Shaping a minibinder against a Hymenobacter siberiensis protein

A tryptophan, with its broad, flat ring, sat on a helix in the middle of the site, next door to a histidine and an arginine. It belonged to our target, the maleylpyruvate isomerase N-terminal domain-containing protein from Hymenobacter siberiensis.

The target sequence was: MTFSFFACSCLSCRPPSPIITLPLFPELDRLLLELLPSLTPADWQRPTLAREWTVQDVAAHLLDGNLRTFSMLRDGHFGEAPADTSYAGIVAYLNRLNADWVRAARRLSPAALIELLAQSGCEYTAYLNTLDPWAPAAFAVAWAGESASLNWFHMACDYTEKWHRQQLNQHRCGPDRAADATGIFFSHLLRQ

The starting design, a minibinder of 63 residues, was: SQEELYDELDEALDDFIENGVSLEDYFDAIDEIVEKYKKEGTVSENVLRVMKIFKIFRKLLLN

This is the structural model for those sequences.
Amino acid sequence: MTFSFFACSCLSCRPPSPIITLPLFPELDRLLLELLPSLTPADWQRPTLAREWTVQDVAAHLLDGNLRTFSMLRDGHFGEAPADTSYAGIVAYLNRLNADWVRAARRLSPAALIELLAQSGCEYTAYLNTLDPWAPAAFAVAWAGESASLNWFHMACDYTEKWHRQQLNQHRCGPDRAADATGIFFSHLLRQ
Amino acid sequence: SQEELYDELDEALDDFIENGVSLEDYFDAIDEIVEKYKKEGTVSENVLRVMKIFKIFRKLLLN
């Protein structure tokens, strides 16, 4: 199977070298679980740079990301498909899913979110460690313009999203911790 | 140079983290930096792959 990816004789068809993010998830999760229990009730209600979302909403979205990885990547359960399968249609669909989850999740307390994030974050990292980065993923990252994706690309996309979403809360509630979270995103990815 | 590119990207990231520039301004700054060094021919394959991933976040982040 690996030879089929290298069967093309032209240089433009060579697969890119992987960007390895798998080792980075445990530290990212540790920082999240250090920040969230430190927040005051007022902190949870602060608006973020994602204008429609508070600190609590961002945390709820991170929980959704863990659960969606279990449902879609691990279990092969996708739920309803988007009606418009164009690139713009997929993006609009994902933004609606995110908004729907966040609105529904506002009934969860910060304590419940922390507990669920701690449990799911551990299981998320454990699950990713079972994957071969070079093996085909269960589905393509279609919104990235991919018709087929390897597991390392899914992980790199997930890490990028988790990292940036986490910074929205760090910025509002722990700016010194954001500066100390010196796993500066570009340094981790570009110097591989 | 590659080091200058990395330094500028890190500075844009620091503005996002420390100064609270809008997400739109942050993404615009990253795009401008990469385009500048593309014209100079110093953008590596790794940078292009990271920028591909990064562009997808721009489309998925809520305003």

All the structures and outcomes I describe came from computation, and none was measured at the bench.

The binder had three helices. The first reached target F186, L190 and R191, the second met target L49 and H164, and the third lay along a surface that included target W143, F153 and T160. Each variant was made from the best design so far, which I call the baseline, and was judged against it.

We began with L13D and N63Q. Binder L13, on the first helix, rested against target W163 and F186, while N63, at the binder's tail, only grazed target E52. The model said that the pair strengthened the interface, and this became the baseline. The new aspartate lay at the fringe of target S187 and R191, and the glutamine brushed target R51. The whole binder shifted: its D10 gained a salt bridge to target R191, and its L9 moved from target F186 to L190. The benefit may have come from that repositioning, though neither change was tested alone.

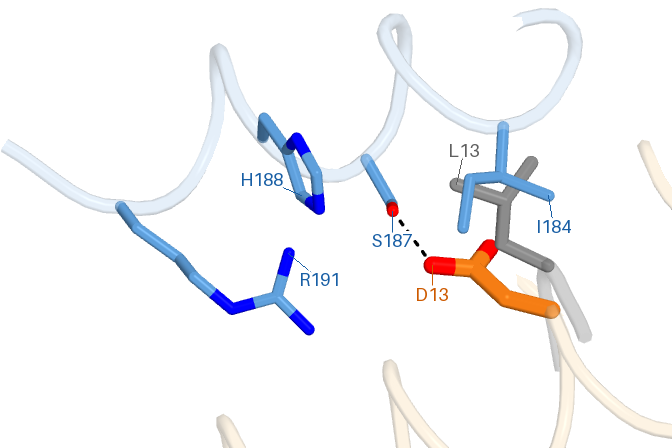
L13D near target S187 and R191, with the old binder laid onto the new pose; the old side chain is gray, the new one orange and the target residues blue. The close-ups each come from a single predicted structure, whose polar contacts are dashed; some don't hold up in repeat predictions, and the text doesn't count them.

Next came N46H and I56L, both on the third helix. Binder N46 touched target P16, I19 and W152 and hydrogen-bonded to the backbone of target S17, while binder I56 leaned on target W143 and A144. These changes within the binding region were predicted to disfavor binding, so the baseline stayed. The variant could not be placed with confidence. Perhaps the bulkier histidine could not reproduce the hydrogen bond, or leucine's different branching fitted poorly.

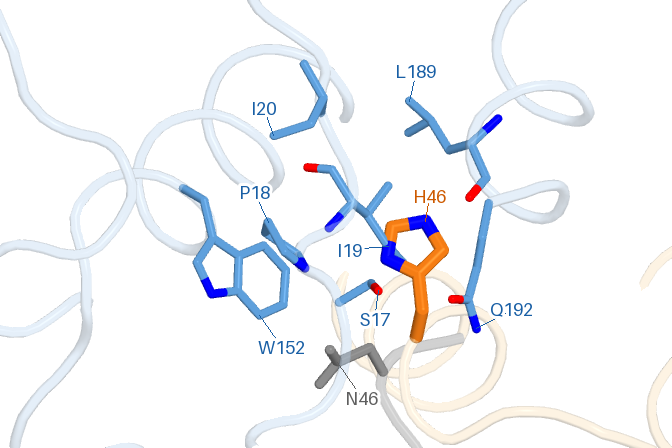
N46H near target S17, I19 and W152, with the variant laid onto the earlier pose.

R49D altered a third-helix arginine that formed a salt bridge with target E146 and lay against target W152 and F153. What was modeled here was a charge reversal, and it appeared to impair binding severely. It was dropped, and no reliable complex emerged. I infer that aspartate put like charges near each other and was too short to cover the aromatic rings.

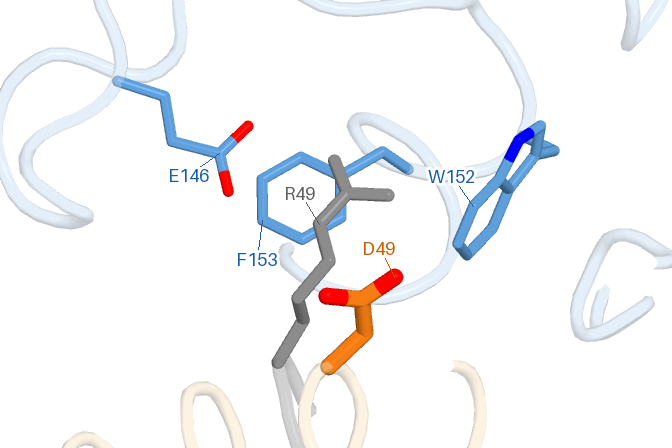
R49D near target E146, W152 and F153, with the variant laid onto the earlier pose.

F16I was then paired with L23M. Binder F16 skimmed target Q167 and H171, whereas L23, on the binder's second helix, nestled among target L49, Q167, L168 and H171. In this variant, predicted recognition of the target was about the same, and the baseline stood. Isoleucine found no steady partner, and methionine kept only target Q167. The thinner contacts did not explain the even result.

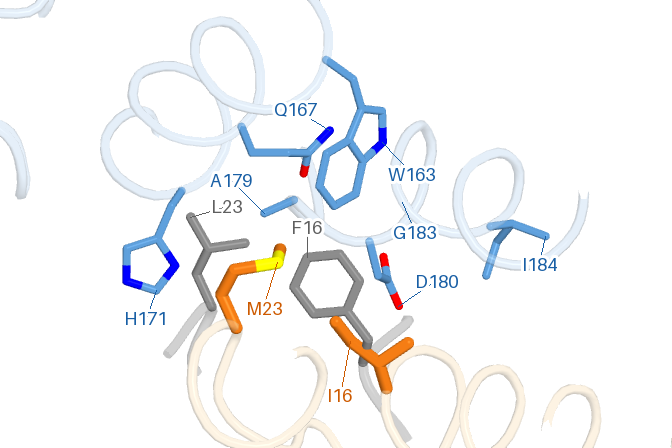
F16I and L23M near target W163, Q167 and H171.

I17F concerned a first-helix isoleucine in faint contact with target A179. The way I read the prediction, it was a large loss for binding, and it was discarded. There was no trustworthy structure to inspect. A rigid ring may have needed more room than this spot offered; a light contact does not guarantee spare space.

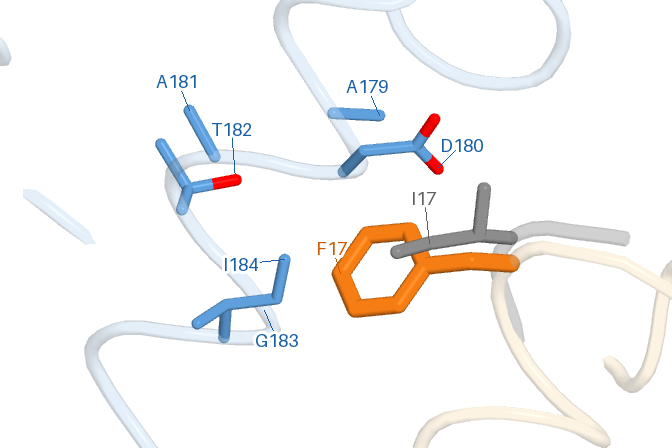
I17F beside the target stretch from A179 to I184.

Then came F27K with L60Y. Binder F27, on the second helix, pressed on target W163 and H164, and binder L60, on the third, just reached target V91 and N95. Grafting these onto the baseline greatly loosened its predicted grip, so neither was kept. The binder's position became uncertain. Burying a charged lysine against tryptophan and histidine is a plausible cost, but the larger tyrosine could have contributed.

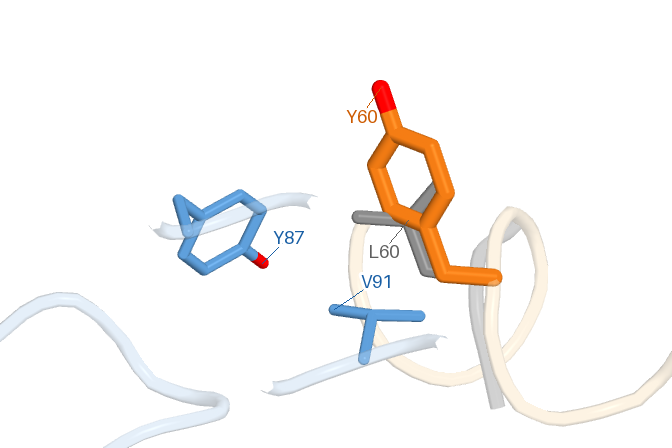
L60Y near target Y87 and V91.

L9Q and F57T replaced a leucine that touched target L190 and a third-helix phenylalanine lying against target W143, E161 and R165. According to the model, they weakened the interface sharply, and the baseline was retained. No convincing arrangement was found. Both changes traded hydrophobic surface for polar groups, and threonine probably could not fill the space left by the ring.

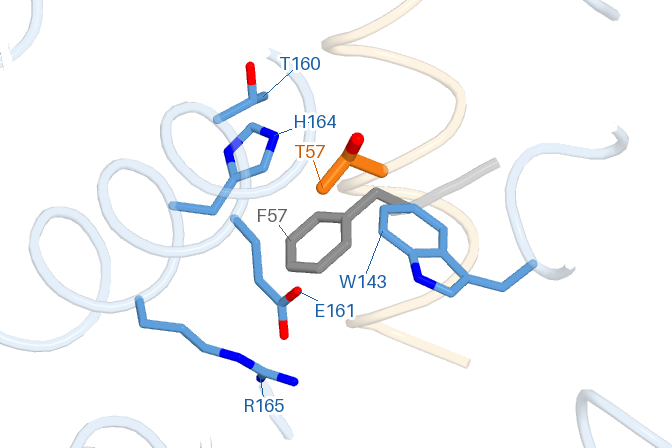
F57T near target W143, E161, H164 and R165.

V47I added one carbon to a third-helix side chain that rested on target L190. This change within the binding region had an essentially neutral influence on predicted binding and was not adopted. Isoleucine met the same target leucine, which suggested that valine already did the job.

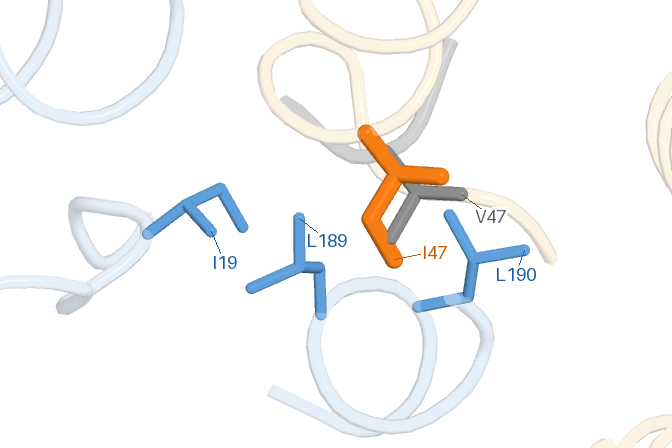
V47I near target I19, L189 and L190.

D13L, a return to the starting residue, came with L23I. Binder D13 lay at the edge of target S187 and R191, and binder L23 sat among target L49, Q167, L168 and H171. When this pair was modeled, it appeared to impair binding heavily, and it was set aside. No dependable pose remained. Leucine at position 13 may have been at odds with the shifted arrangement, or isoleucine, which branches close to the backbone, may have fitted position 23 less well than methionine had.

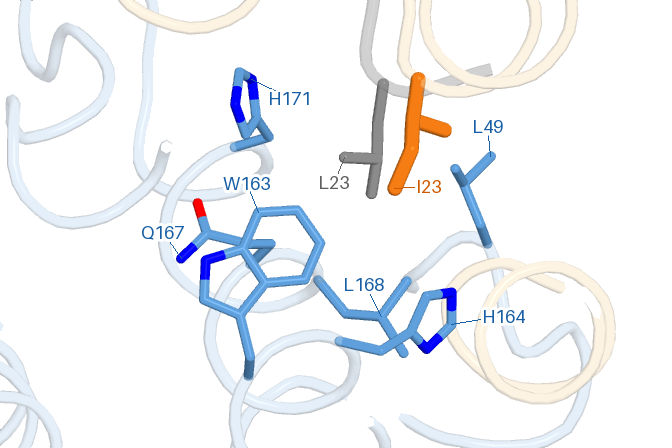
L23I near target L49, Q167, L168 and H171, with the variant laid onto the earlier pose.

L9G and F54I involved binder residues that leaned on target L190 and F186, respectively. In this variant, computed recognition of the target was poorer, and the baseline held. With no confident placement, I can only suggest reasons: glycine removed a packing side chain and tends to destabilize helices, while isoleucine reshaped the contact at position 54.

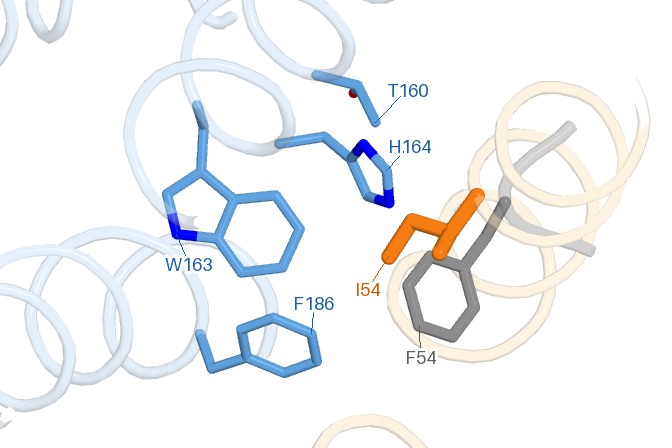
F54I near target T160, W163, H164 and F186.

L62G took the side chain off a residue in the binder's tail loop that had touched target A50. As I see it, this was a predicted gain for binding, and it became the baseline. The glycine's backbone formed a hydrogen bond with target R165. Glycine can adopt backbone angles that other residues find costly, and that freedom probably let the loop settle against the target.

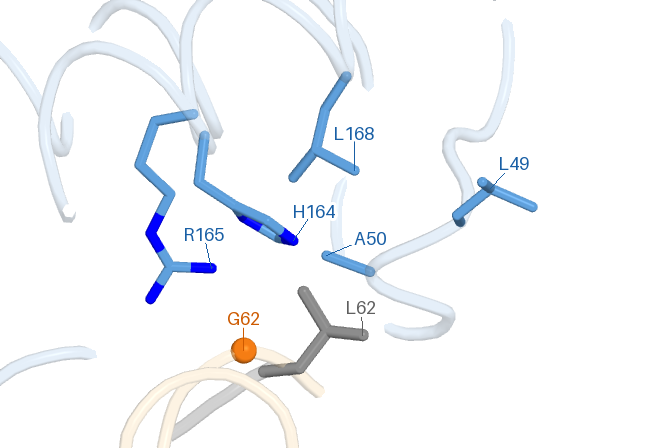
L62G near target A50, H164 and R165.

Y26Q and F57Y followed. Binder Y26 lay on target W163 and hydrogen-bonded to the backbone of target S187; binder F57 contacted target W143, E161, H164 and R165. Putting these onto the baseline loosened its modeled grip, and they were left behind. Glutamine turned to target T182, while the new tyrosine kept target W143 and bonded to the backbone of target C157. Those hydrogen bonds apparently did not repay the packing lost, both on target W163 and at binder V47 and M51.

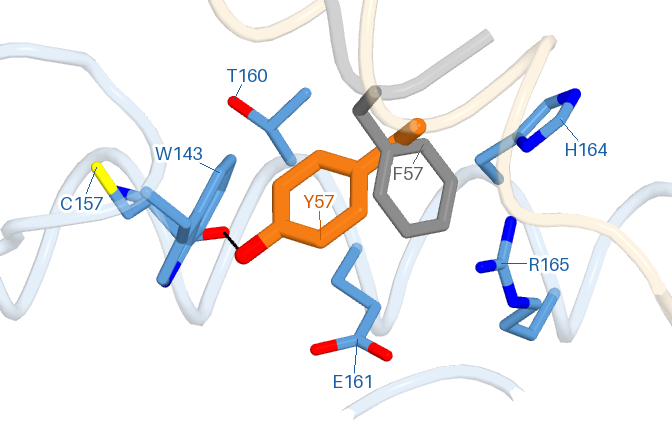
F57Y near target W143, C157, T160 and E161.

G20L arrived with F54L. Binder G20, in the loop after the first helix, had no steady partner, and binder F54 sat against target T160, H164 and F186. The model said that the interface grew stronger, and both changes entered the baseline. Binder L20 still made no lasting contact, and L54 kept the ring's partners. Elsewhere, binder N19, I53 and L61 picked up target P175, T160 and V91, respectively. A smaller residue at 54 might have let the helix settle, or the loop change might have repositioned its neighbor.

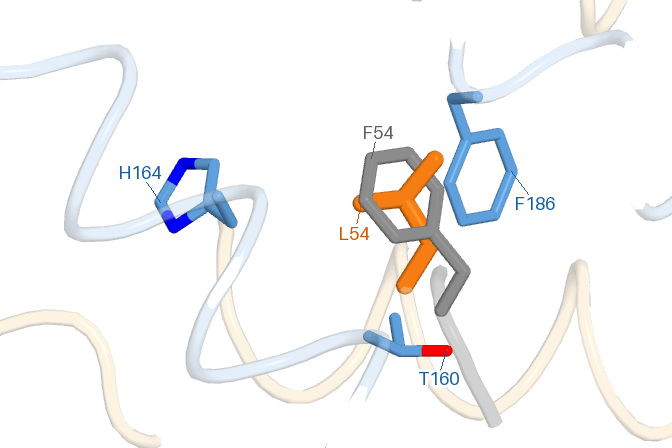
F54L near target T160, H164 and F186.

Y6M was combined with V34Y. Binder Y6, on the first helix, lay against target R191 and bonded to its backbone, while binder V34, on the second, grazed target L190. Together these changes favored binding in the prediction and were carried forward. Methionine spread across target S187, L190 and R191, whereas the new tyrosine had no steady target contact. Binder D10 and D13 both gained hydrogen bonds to target S187, so the first helix may have seated better, though I cannot credit either change alone.

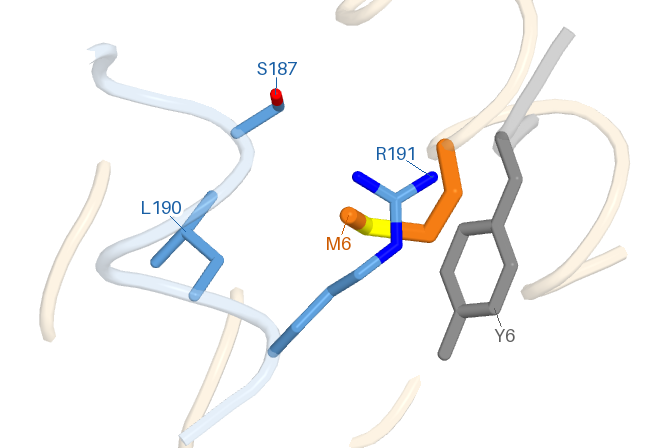
Y6M near target S187, L190 and R191, with the old binder laid onto the new pose.

L54F put the ring back where leucine now touched target T160, W163, H164 and F186. What was modeled was a lone reversal, and it appeared to leave binding about the same, so leucine stayed. Phenylalanine met the same partners. The pocket seemed to accept either residue, which made F54L a less likely source of the earlier gain.

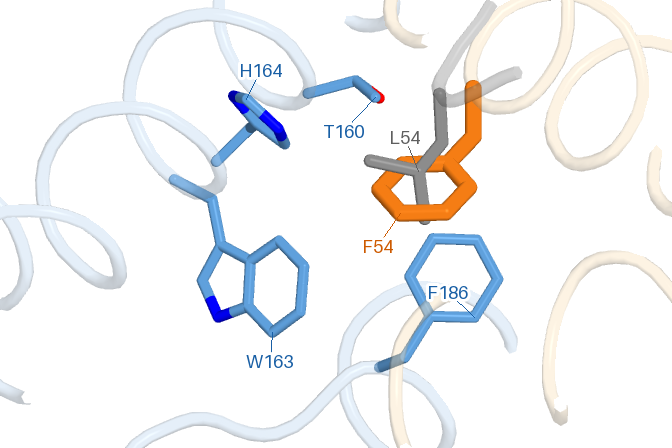
L54F near target T160, W163, H164 and F186.

D13L was then tried together with L54F. By now binder D13 rested on target F185 and hydrogen-bonded to both the backbone and side chain of target S187, while binder L54 occupied the pocket just described. In this variant, predicted recognition was far poorer, and the baseline remained. The binder had no reliable placement. Since L54F alone had been neutral, the evidence pointed to D13L, most likely because leucine could not supply the aspartate's hydrogen bonds.

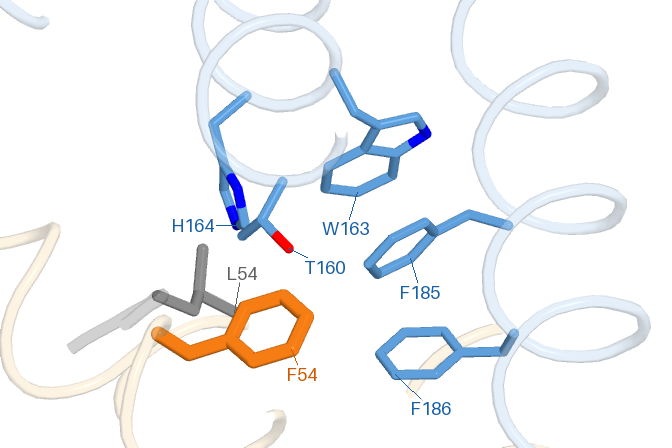
L54F near target W163, H164, F185 and F186.

M6Y and D10E both fell on the first helix. Binder M6 covered target S187, L190 and R191, and binder D10 made a hydrogen bond to target S187 and a salt bridge to target R191. The way I see it, the pair was a non-event for predicted binding, and it was not taken up. Glutamate kept the salt bridge but lost the hydrogen bond, while tyrosine lay on target L190 and R191 and bonded to the backbone of L190. One may have offset the other.

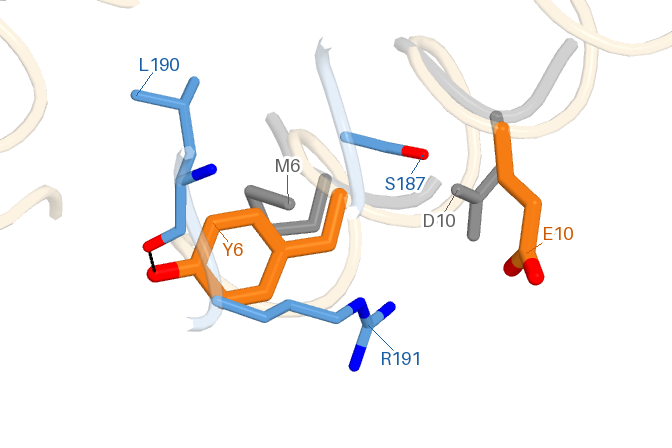
M6Y and D10E near target S187, L190 and R191.

The best design therefore carried Y6M, L13D, G20L, V34Y, F54L, L62G and N63Q. It was predicted to bind far better than the start, with a confidently modeled interface.

Its sequence was: SQEELMDELDEADDDFIENLVSLEDYFDAIDEIYEKYKKEGTVSENVLRVMKILKIFRKLLGQ

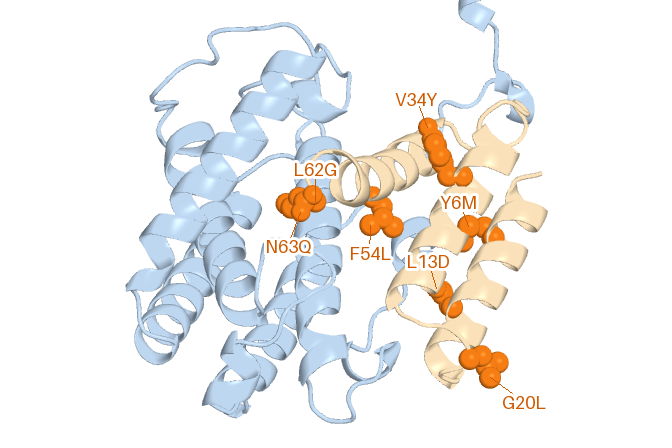
The whole final complex, with the target pale blue, the binder pale orange and the side chains that differ from the start as orange spheres.

So what did this target want? The predictions favored a hydrophobic center: binder Y26 and F27 against target W163, the tryptophan we began with; leucine or phenylalanine at binder position 54 beside it; and binder I53, I56 and F57 on target W143. Binder L23 covered target L49 and L168, and either valine or isoleucine at binder position 47 served against target L190.

Around that center, they favored well-matched polar groups. The clearest cases were binder R49 facing target E146 and binder D13 bonding to target S187. An acid at binder position 10 paired with target R191, binder N46 held the target backbone at P16 and S17, and glycine suited position 62 in the binder's tail.

The predictions argued against reversing the charge at binder position 49, putting phenylalanine at 17, or returning leucine to 13. Less certainly, since these changes came in pairs, they also argued against replacing the rings at 26, 27 and 57 with more polar side chains, or giving up the leucine at 9.